The target is the MPN domain of CBUD_1789, a UPF0758 protein from Coxiella burnetii. The site is a pair of helical stretches and their adjoining loops, where hydrophobic side chains lie beside positively charged ones.

Target sequence: QLGCTQDAQQLLYAQLRHHESEVFACLFLDNRHRIIQFEKLFYGSINQASVHPREIIKRALYHNSAALIVAHNHPSGVPDPSQADRAATTHLKEALALIDVRLLDHIIIGDRNSFSFAESGLL

Starting nanobody (VHH) sequence: EVQLVESGGGLVQPGRSLTLSCAASGSTSDNYLAGWYRQAPGKQRELVAAIADDETRYADSVKGRFTISRDNAKNSIYLQMNSLRPEDTALYYCARLELGPDFPLYWGQGTQVTVSS

Modelled complex:
Amino acid sequence: QLGCTQDAQQLLYAQLRHHESEVFACLFLDNRHRIIQFEKLFYGSINQASVHPREIIKRALYHNSAALIVAHNHPSGVPDPSQADRAATTHLKEALALIDVRLLDHIIIGDRNSFSFAESGLL
Amino acid sequence: EVQLVESGGGLVQPGRSLTLSCAASGSTSDNYLAGWYRQAPGKQRELVAAIADDETRYADSVKGRFTISRDNAKNSIYLQMNSLRPEDTALYYCARLELGPDFPLYWGQGTQVTVSS
């Protein structure tokens, strides 16, 4: 099932589109998919080595999350996912599944639009 | 490579306690997610408890009765199971996900816990 709410995408777009460097953020959700918390976790060049699943997992546990939507921006303005983005998303999804947290989507924010892993069948 | 060995299972009466241990050997780090999972006959495997650093999570059915802990000096995680009930009967597995590069996931072979009069 493809899943990302328009409200979540609009929030993430608004929060991330204007950053001059890459920012990786998490939207922590409860079991009814209501927003518990939004956190910007990593700043600077975002790649598989700089996205730290340990910190994401710890924050998900801290918030007692049932689900997550993660997002980052591409300062280039082009929201297409890199190979590294896809690999990191797969690893994060598998890690979160171990703690019963569903990764609902990974949203990449560009200048004028965004890319949803879920809507594109990549999740 | 990491190998995980569970111990501490057995047959116990309702209301009693058991401590499960999961020892990791091989090339390990302190940067991991670990947990206990169980599978009862005819059911899907379910999370019982998980730990990353000082953050923990418990299944609703065991919250308040079970405690997960770790001892990195011994490369081990533990599950203290108190007030055991017949519905806790299951094969209990530990799992460890190393959070370095490659993210390897390891599972133990399981230890049986049977709660019966």

Every structure and binding outcome here comes from computation, with nothing measured. Residues are numbered sequentially along each chain, without an antibody scheme.

In the starting model, the binder's Leu33 in CDR1, framework residues Tyr37 and Leu47, and CDR3 leucines cover a hydrophobic patch formed by target Ile57, Leu98 and Ile99. In CDR2, binder Asp53 forms salt bridges with target Arg54 and Lys58. Each variant is built on and compared with the current lead, initially this design.

The first variant makes the CDR2 changes Ala52Tyr and Glu55Gln. The alanine only grazes target Ile57, Lys58 and Leu61, while the glutamate rests against Lys58, Leu61 and Tyr62. Predicted binding is reduced, and the pair is dropped. The tyrosine meets target Lys58, the glutamine keeps only Leu61, and binder Asp53 loses its salt bridges. The large ring may crowd that charge pairing, though removing a negative charge could also matter.

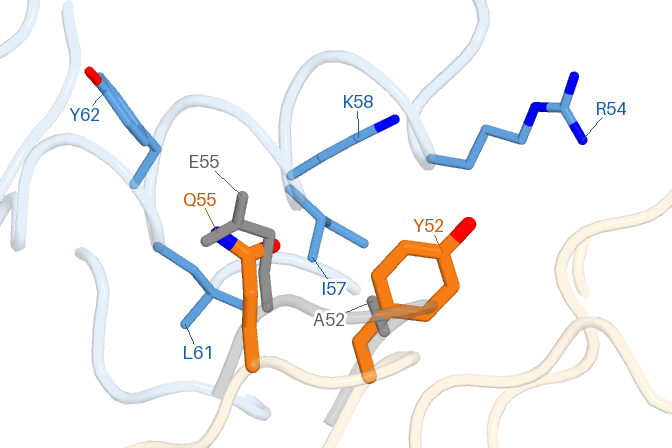
Ala52Tyr and Glu55Gln near target Arg54, Lys58 and Leu61, with old side chains gray, new ones orange and target residues blue. Dashes in these pictures mark polar contacts in a single prediction; the text follows the consensus of the predictions, so the two can differ.

Next come Leu33Val and Glu55Asp, shortening the side chain that covers target Ile57, Leu98 and Ile99 and the one lying along Lys58, Leu61 and Tyr62. Computed binding goes down sharply. The nanobody can no longer be placed reliably, so there are no new contacts to read. Lost reach is a plausible cause, at either position.

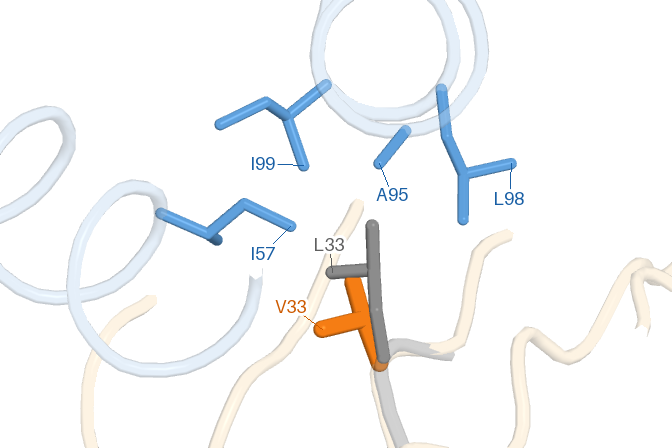
Leu33Val beside target Ile57, Leu98 and Ile99.

Arg57Gln replaces a CDR2 arginine that leans on target Leu61 and hydrogen bonds to Asn64 and the backbone of Ser65 and Ile99. This is predicted to be severely damaging, and the starting design stays. Again no trustworthy complex emerges. Glutamine probably lacks the length and the array of hydrogen bond donors needed to bridge these separate stretches of the target.

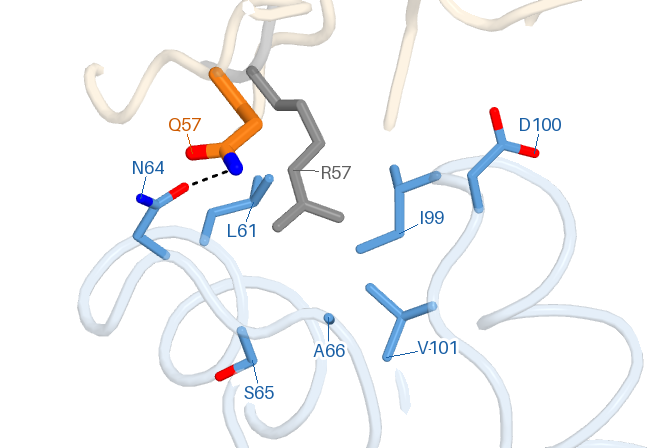
Arg57Gln with target Leu61, Asn64, Ser65 and Ile99.

Tyr32Pro changes a CDR1 residue with no lasting target contact, while Ala52Val enlarges the alanine that skims target Ile57, Lys58 and Leu61. The variant ranks slightly higher and becomes the current lead. The proline stays off the target, but the valine settles against target Arg54 and Lys58, and binder Asn31 now also nestles against Arg54. Valine may fill a small gap and proline may stiffen the loop; their contributions cannot be separated.

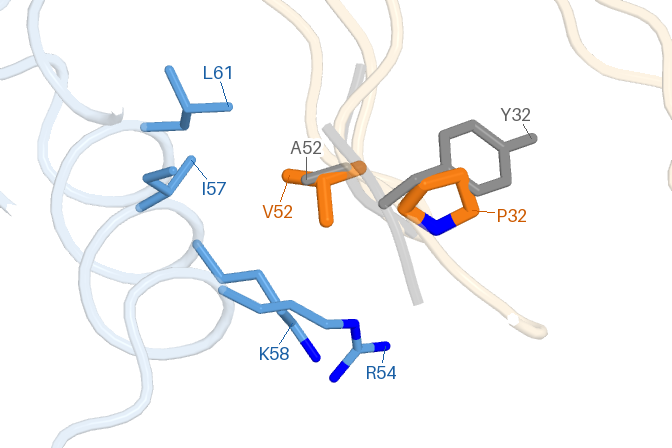
Ala52Val and Tyr32Pro with target Arg54, Ile57, Lys58 and Leu61.

Val52Ile extends that valine beside target Arg54 and Lys58, and comes with Arg57Gln, at the arginine linking target Leu61, Asn64, Ser65 and Ile99. Together they are predicted to impair binding. The isoleucine adds contact with target Ile57. The glutamine holds on to target Leu61 and Ile99 but loses the hydrogen bonds to Asn64 and Ser65, the likelier cause given how Arg57Gln fares alone.

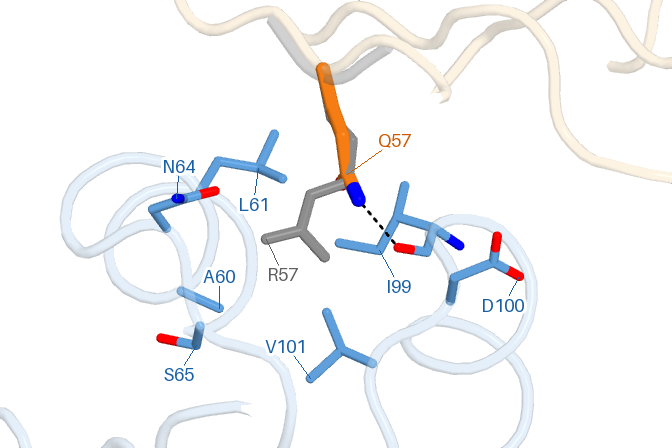
Arg57Gln among target Leu61, Asn64, Ser65 and Ile99.

Another variant combines Val52Trp, again facing target Arg54 and Lys58, with Pro101Asn in CDR3, where the proline's backbone hydrogen bonds to target Gln48. It ranks far lower. The tryptophan also reaches target Leu61, and the asparagine leaves Gln48 to binder Asp102. Meanwhile binder Asn31, Leu33 and Asp53 each lose some packing, suggesting that the bulky ring pushes its neighbours out of place.

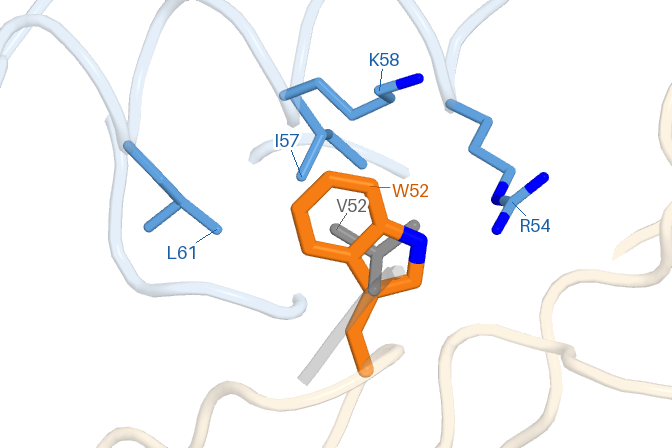
Val52Trp against target Arg54, Lys58 and Leu61.

Asn31Asp puts a negative charge on the CDR1 residue touching target Arg54, and Pro101Leu replaces the proline bonded to target Gln48. Predicted binding is essentially unchanged, and neither is kept. The aspartate forms a salt bridge with target Arg54, and the leucine retains the backbone bond while reaching Ala49. Contacts with target Ile57, Tyr62 and Leu98 thin out elsewhere, perhaps cancelling the gains.

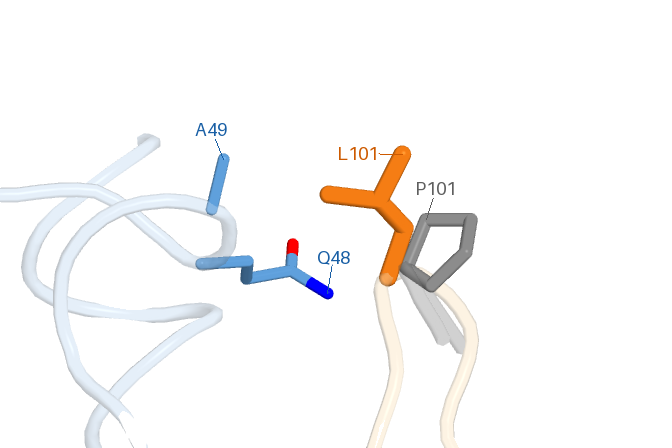
Pro101Leu beside target Gln48 and Ala49.

In CDR3, Leu97Trp enlarges a side chain that sits on target Ala95 and Leu98. The change is predicted to be advantageous and enters the current lead. Tryptophan keeps those partners and extends to target His91 and Glu94. Its broad face along the helix probably outweighs the packing lost by binder Leu33 and Phe103.

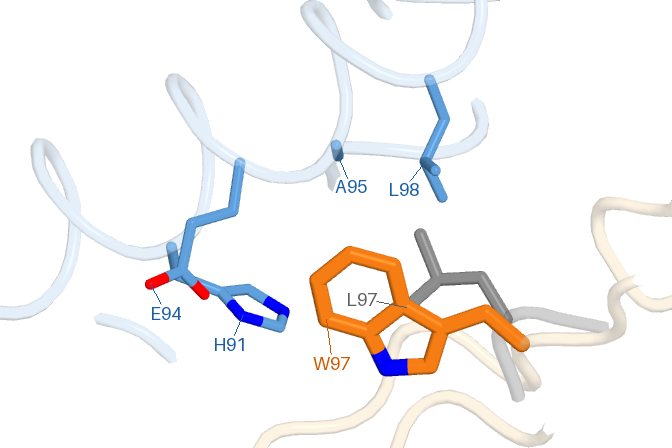
Leu97Trp with target His91, Glu94, Ala95 and Leu98.

Trp97Leu then removes that ring from target His91, Glu94, Ala95 and Leu98, while Pro104Arg changes a CDR3 residue with no persistent target contact. Computed binding goes up slightly, and both are carried forward. The leucine returns to target Ala95 and Leu98, and binder Phe103 regains target His91. Only Arg104 distinguishes this design from the lower-ranked lead that preceded the tryptophan, so the arginine appears helpful. It has no stable target partner, however, and the contacts do not explain why.

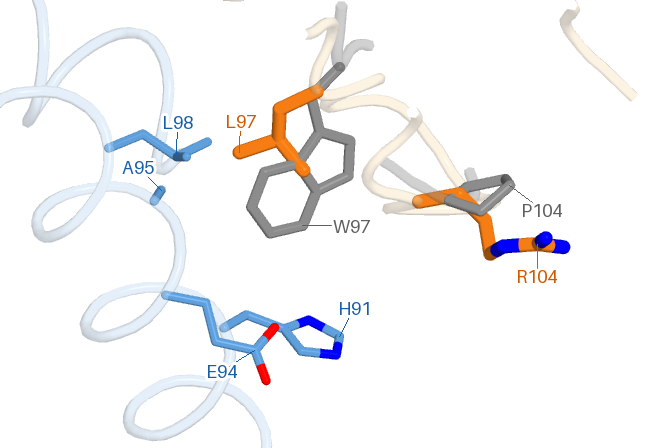
Trp97Leu and Pro104Arg with target His91, Glu94, Ala95 and Leu98.

Phe103Leu swaps out the CDR3 ring that lies against target Pro53 and His91. Predicted binding is greatly reduced. Leucine touches the same residues, though binder Leu99 slips off target Ile57. These small shifts hardly account for so large a drop, but a flat aromatic face may fit proline and histidine rings better than a branched chain does.

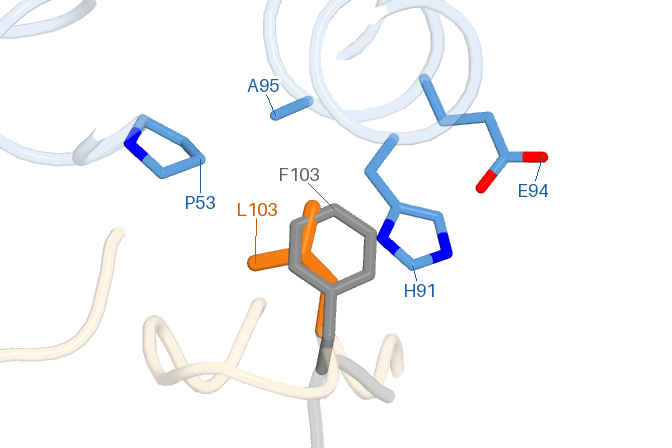
Phe103Leu near target Pro53 and His91.

Asn31Asp returns, now with Pro101Ala. In the current lead, the asparagine rests on target Arg54 and the proline has no regular partner. The pair is predicted to be tolerated, without a gain, and is not adopted. The salt bridge to target Arg54 forms again, the alanine stays clear, and binder Leu99 loses target Ile57. A surface charge pair may only just repay the cost of shedding water.

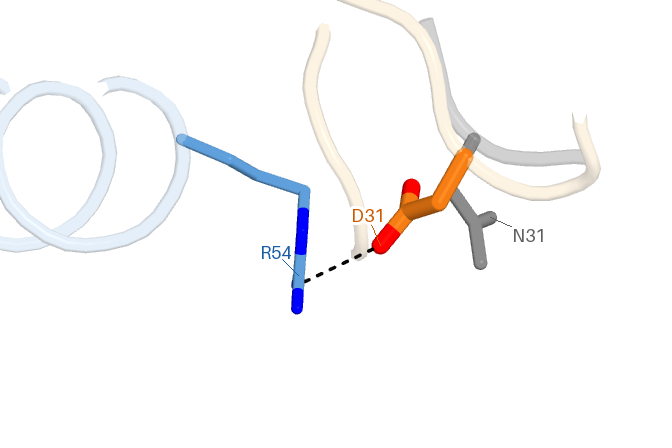
Asn31Asp next to target Arg54.

Glu55Arg reverses the charge of the CDR2 residue lying along target Lys58, Leu61 and Tyr62. It ranks about level, leaving the current lead in place. Arginine keeps the same partners, while binder Leu99 loses target Ile57. This suggests that the position works more through its side chain's carbon stem than through charge.

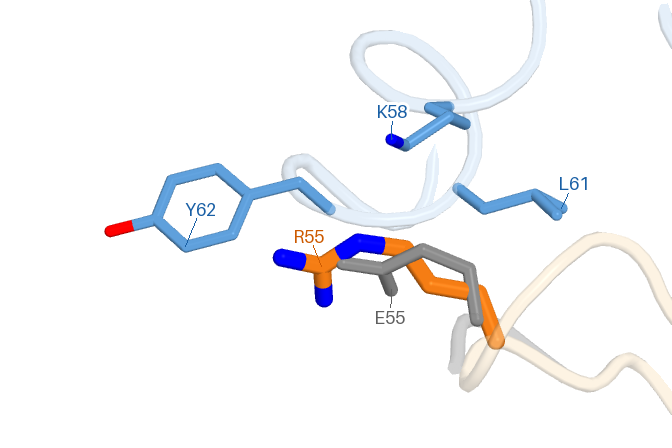
Glu55Arg alongside target Lys58, Leu61 and Tyr62.

Leu33Ile reshapes the leucine over target Ile57, Leu98 and Ile99, and Arg57His replaces the arginine that touches Leu61 and bonds to the target backbone at Ser65 and Ile99. Computed binding goes down steeply. The isoleucine trades target Ile99 for Arg54, and the histidine keeps only Leu61. New hydrogen bonds from binder Tyr37 apparently cannot compensate. Losing the arginine's bridge is a likely cause, although the isoleucine may share the blame.

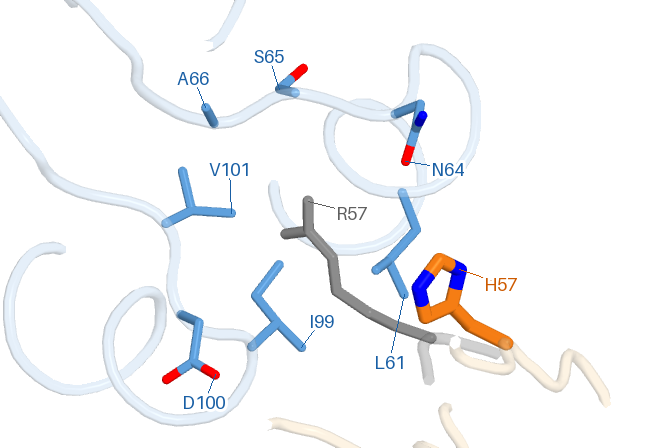
Arg57His with target Leu61, Ser65 and Ile99.

Val52Leu lengthens the CDR2 side chain resting on target Arg54 and Lys58. Predicted binding is about the same, so valine stays. Leucine adds contact with target Ile57, which suggests there is room for a little more bulk but little to gain from it.

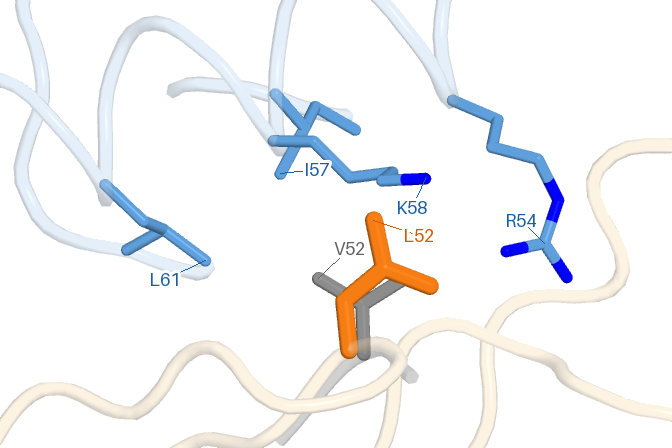
Val52Leu beside target Arg54, Ile57 and Lys58.

Leu99Gln introduces a polar amide where a CDR3 leucine touches target Arg54 and Ile57. The variant ranks lower and is set aside. Glutamine keeps target Arg54 but loses Ile57, probably because an amide is a poor match for that hydrophobic surface.

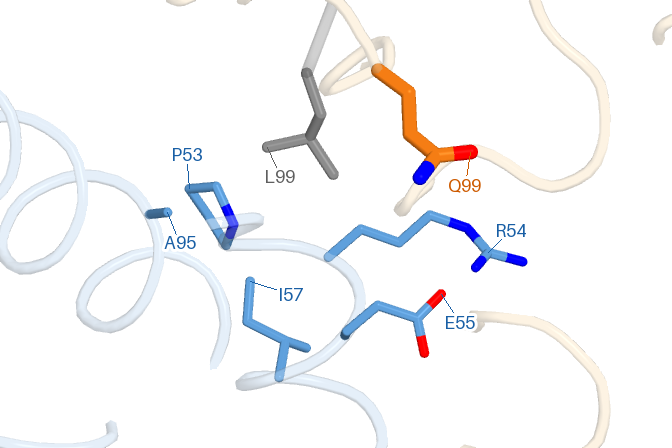
Leu99Gln near target Pro53, Arg54 and Ile57.

The best design overall carries Tyr32Pro, Ala52Val and Pro104Arg, with the binder's original Leu97 restored. Its predicted binding is greatly improved over the start, and its interface is modelled with confidence.

Final sequence: EVQLVESGGGLVQPGRSLTLSCAASGSTSDNPLAGWYRQAPGKQRELVAAIVDDETRYADSVKGRFTISRDNAKNSIYLQMNSLRPEDTALYYCARLELGPDFRLYWGQGTQVTVSS

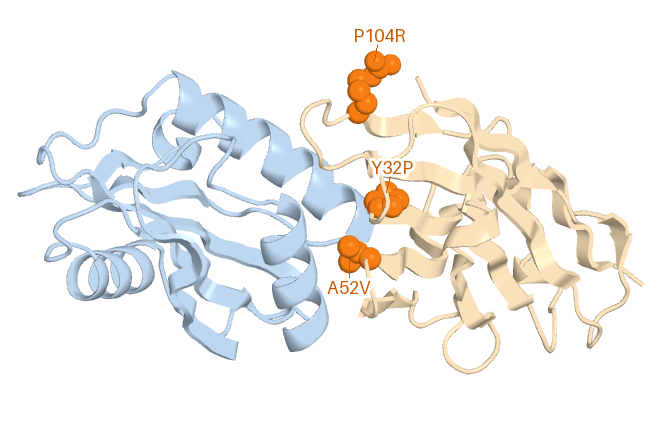
The final complex, with the target pale blue, the binder pale orange and side chains that differ from the start as orange spheres.

The predictions favor a binder that covers target Ile57, Leu98 and Ile99 with hydrophobic side chains, here leucines at binder positions 33, 47, 97, 99 and 105, helped by Tyr37 and Trp107. The clearest preferences are binder Arg57, reaching the target backbone, and aromatic Phe103, against target Pro53 and His91. Binder Asp53 pairs with target Arg54 and Lys58, and next to it position 52 suits a modest aliphatic residue such as valine or leucine.

Elsewhere on the binder, tryptophan at 97 and arginine at 104 are each favored, though untested together, while 55 accepts a long side chain of either charge. The predictions argue against shortening Arg57, removing the ring at 103 or making 99 polar. On the weaker evidence of paired changes, they also discourage large aromatics at 52 and beta-branched residues at 33.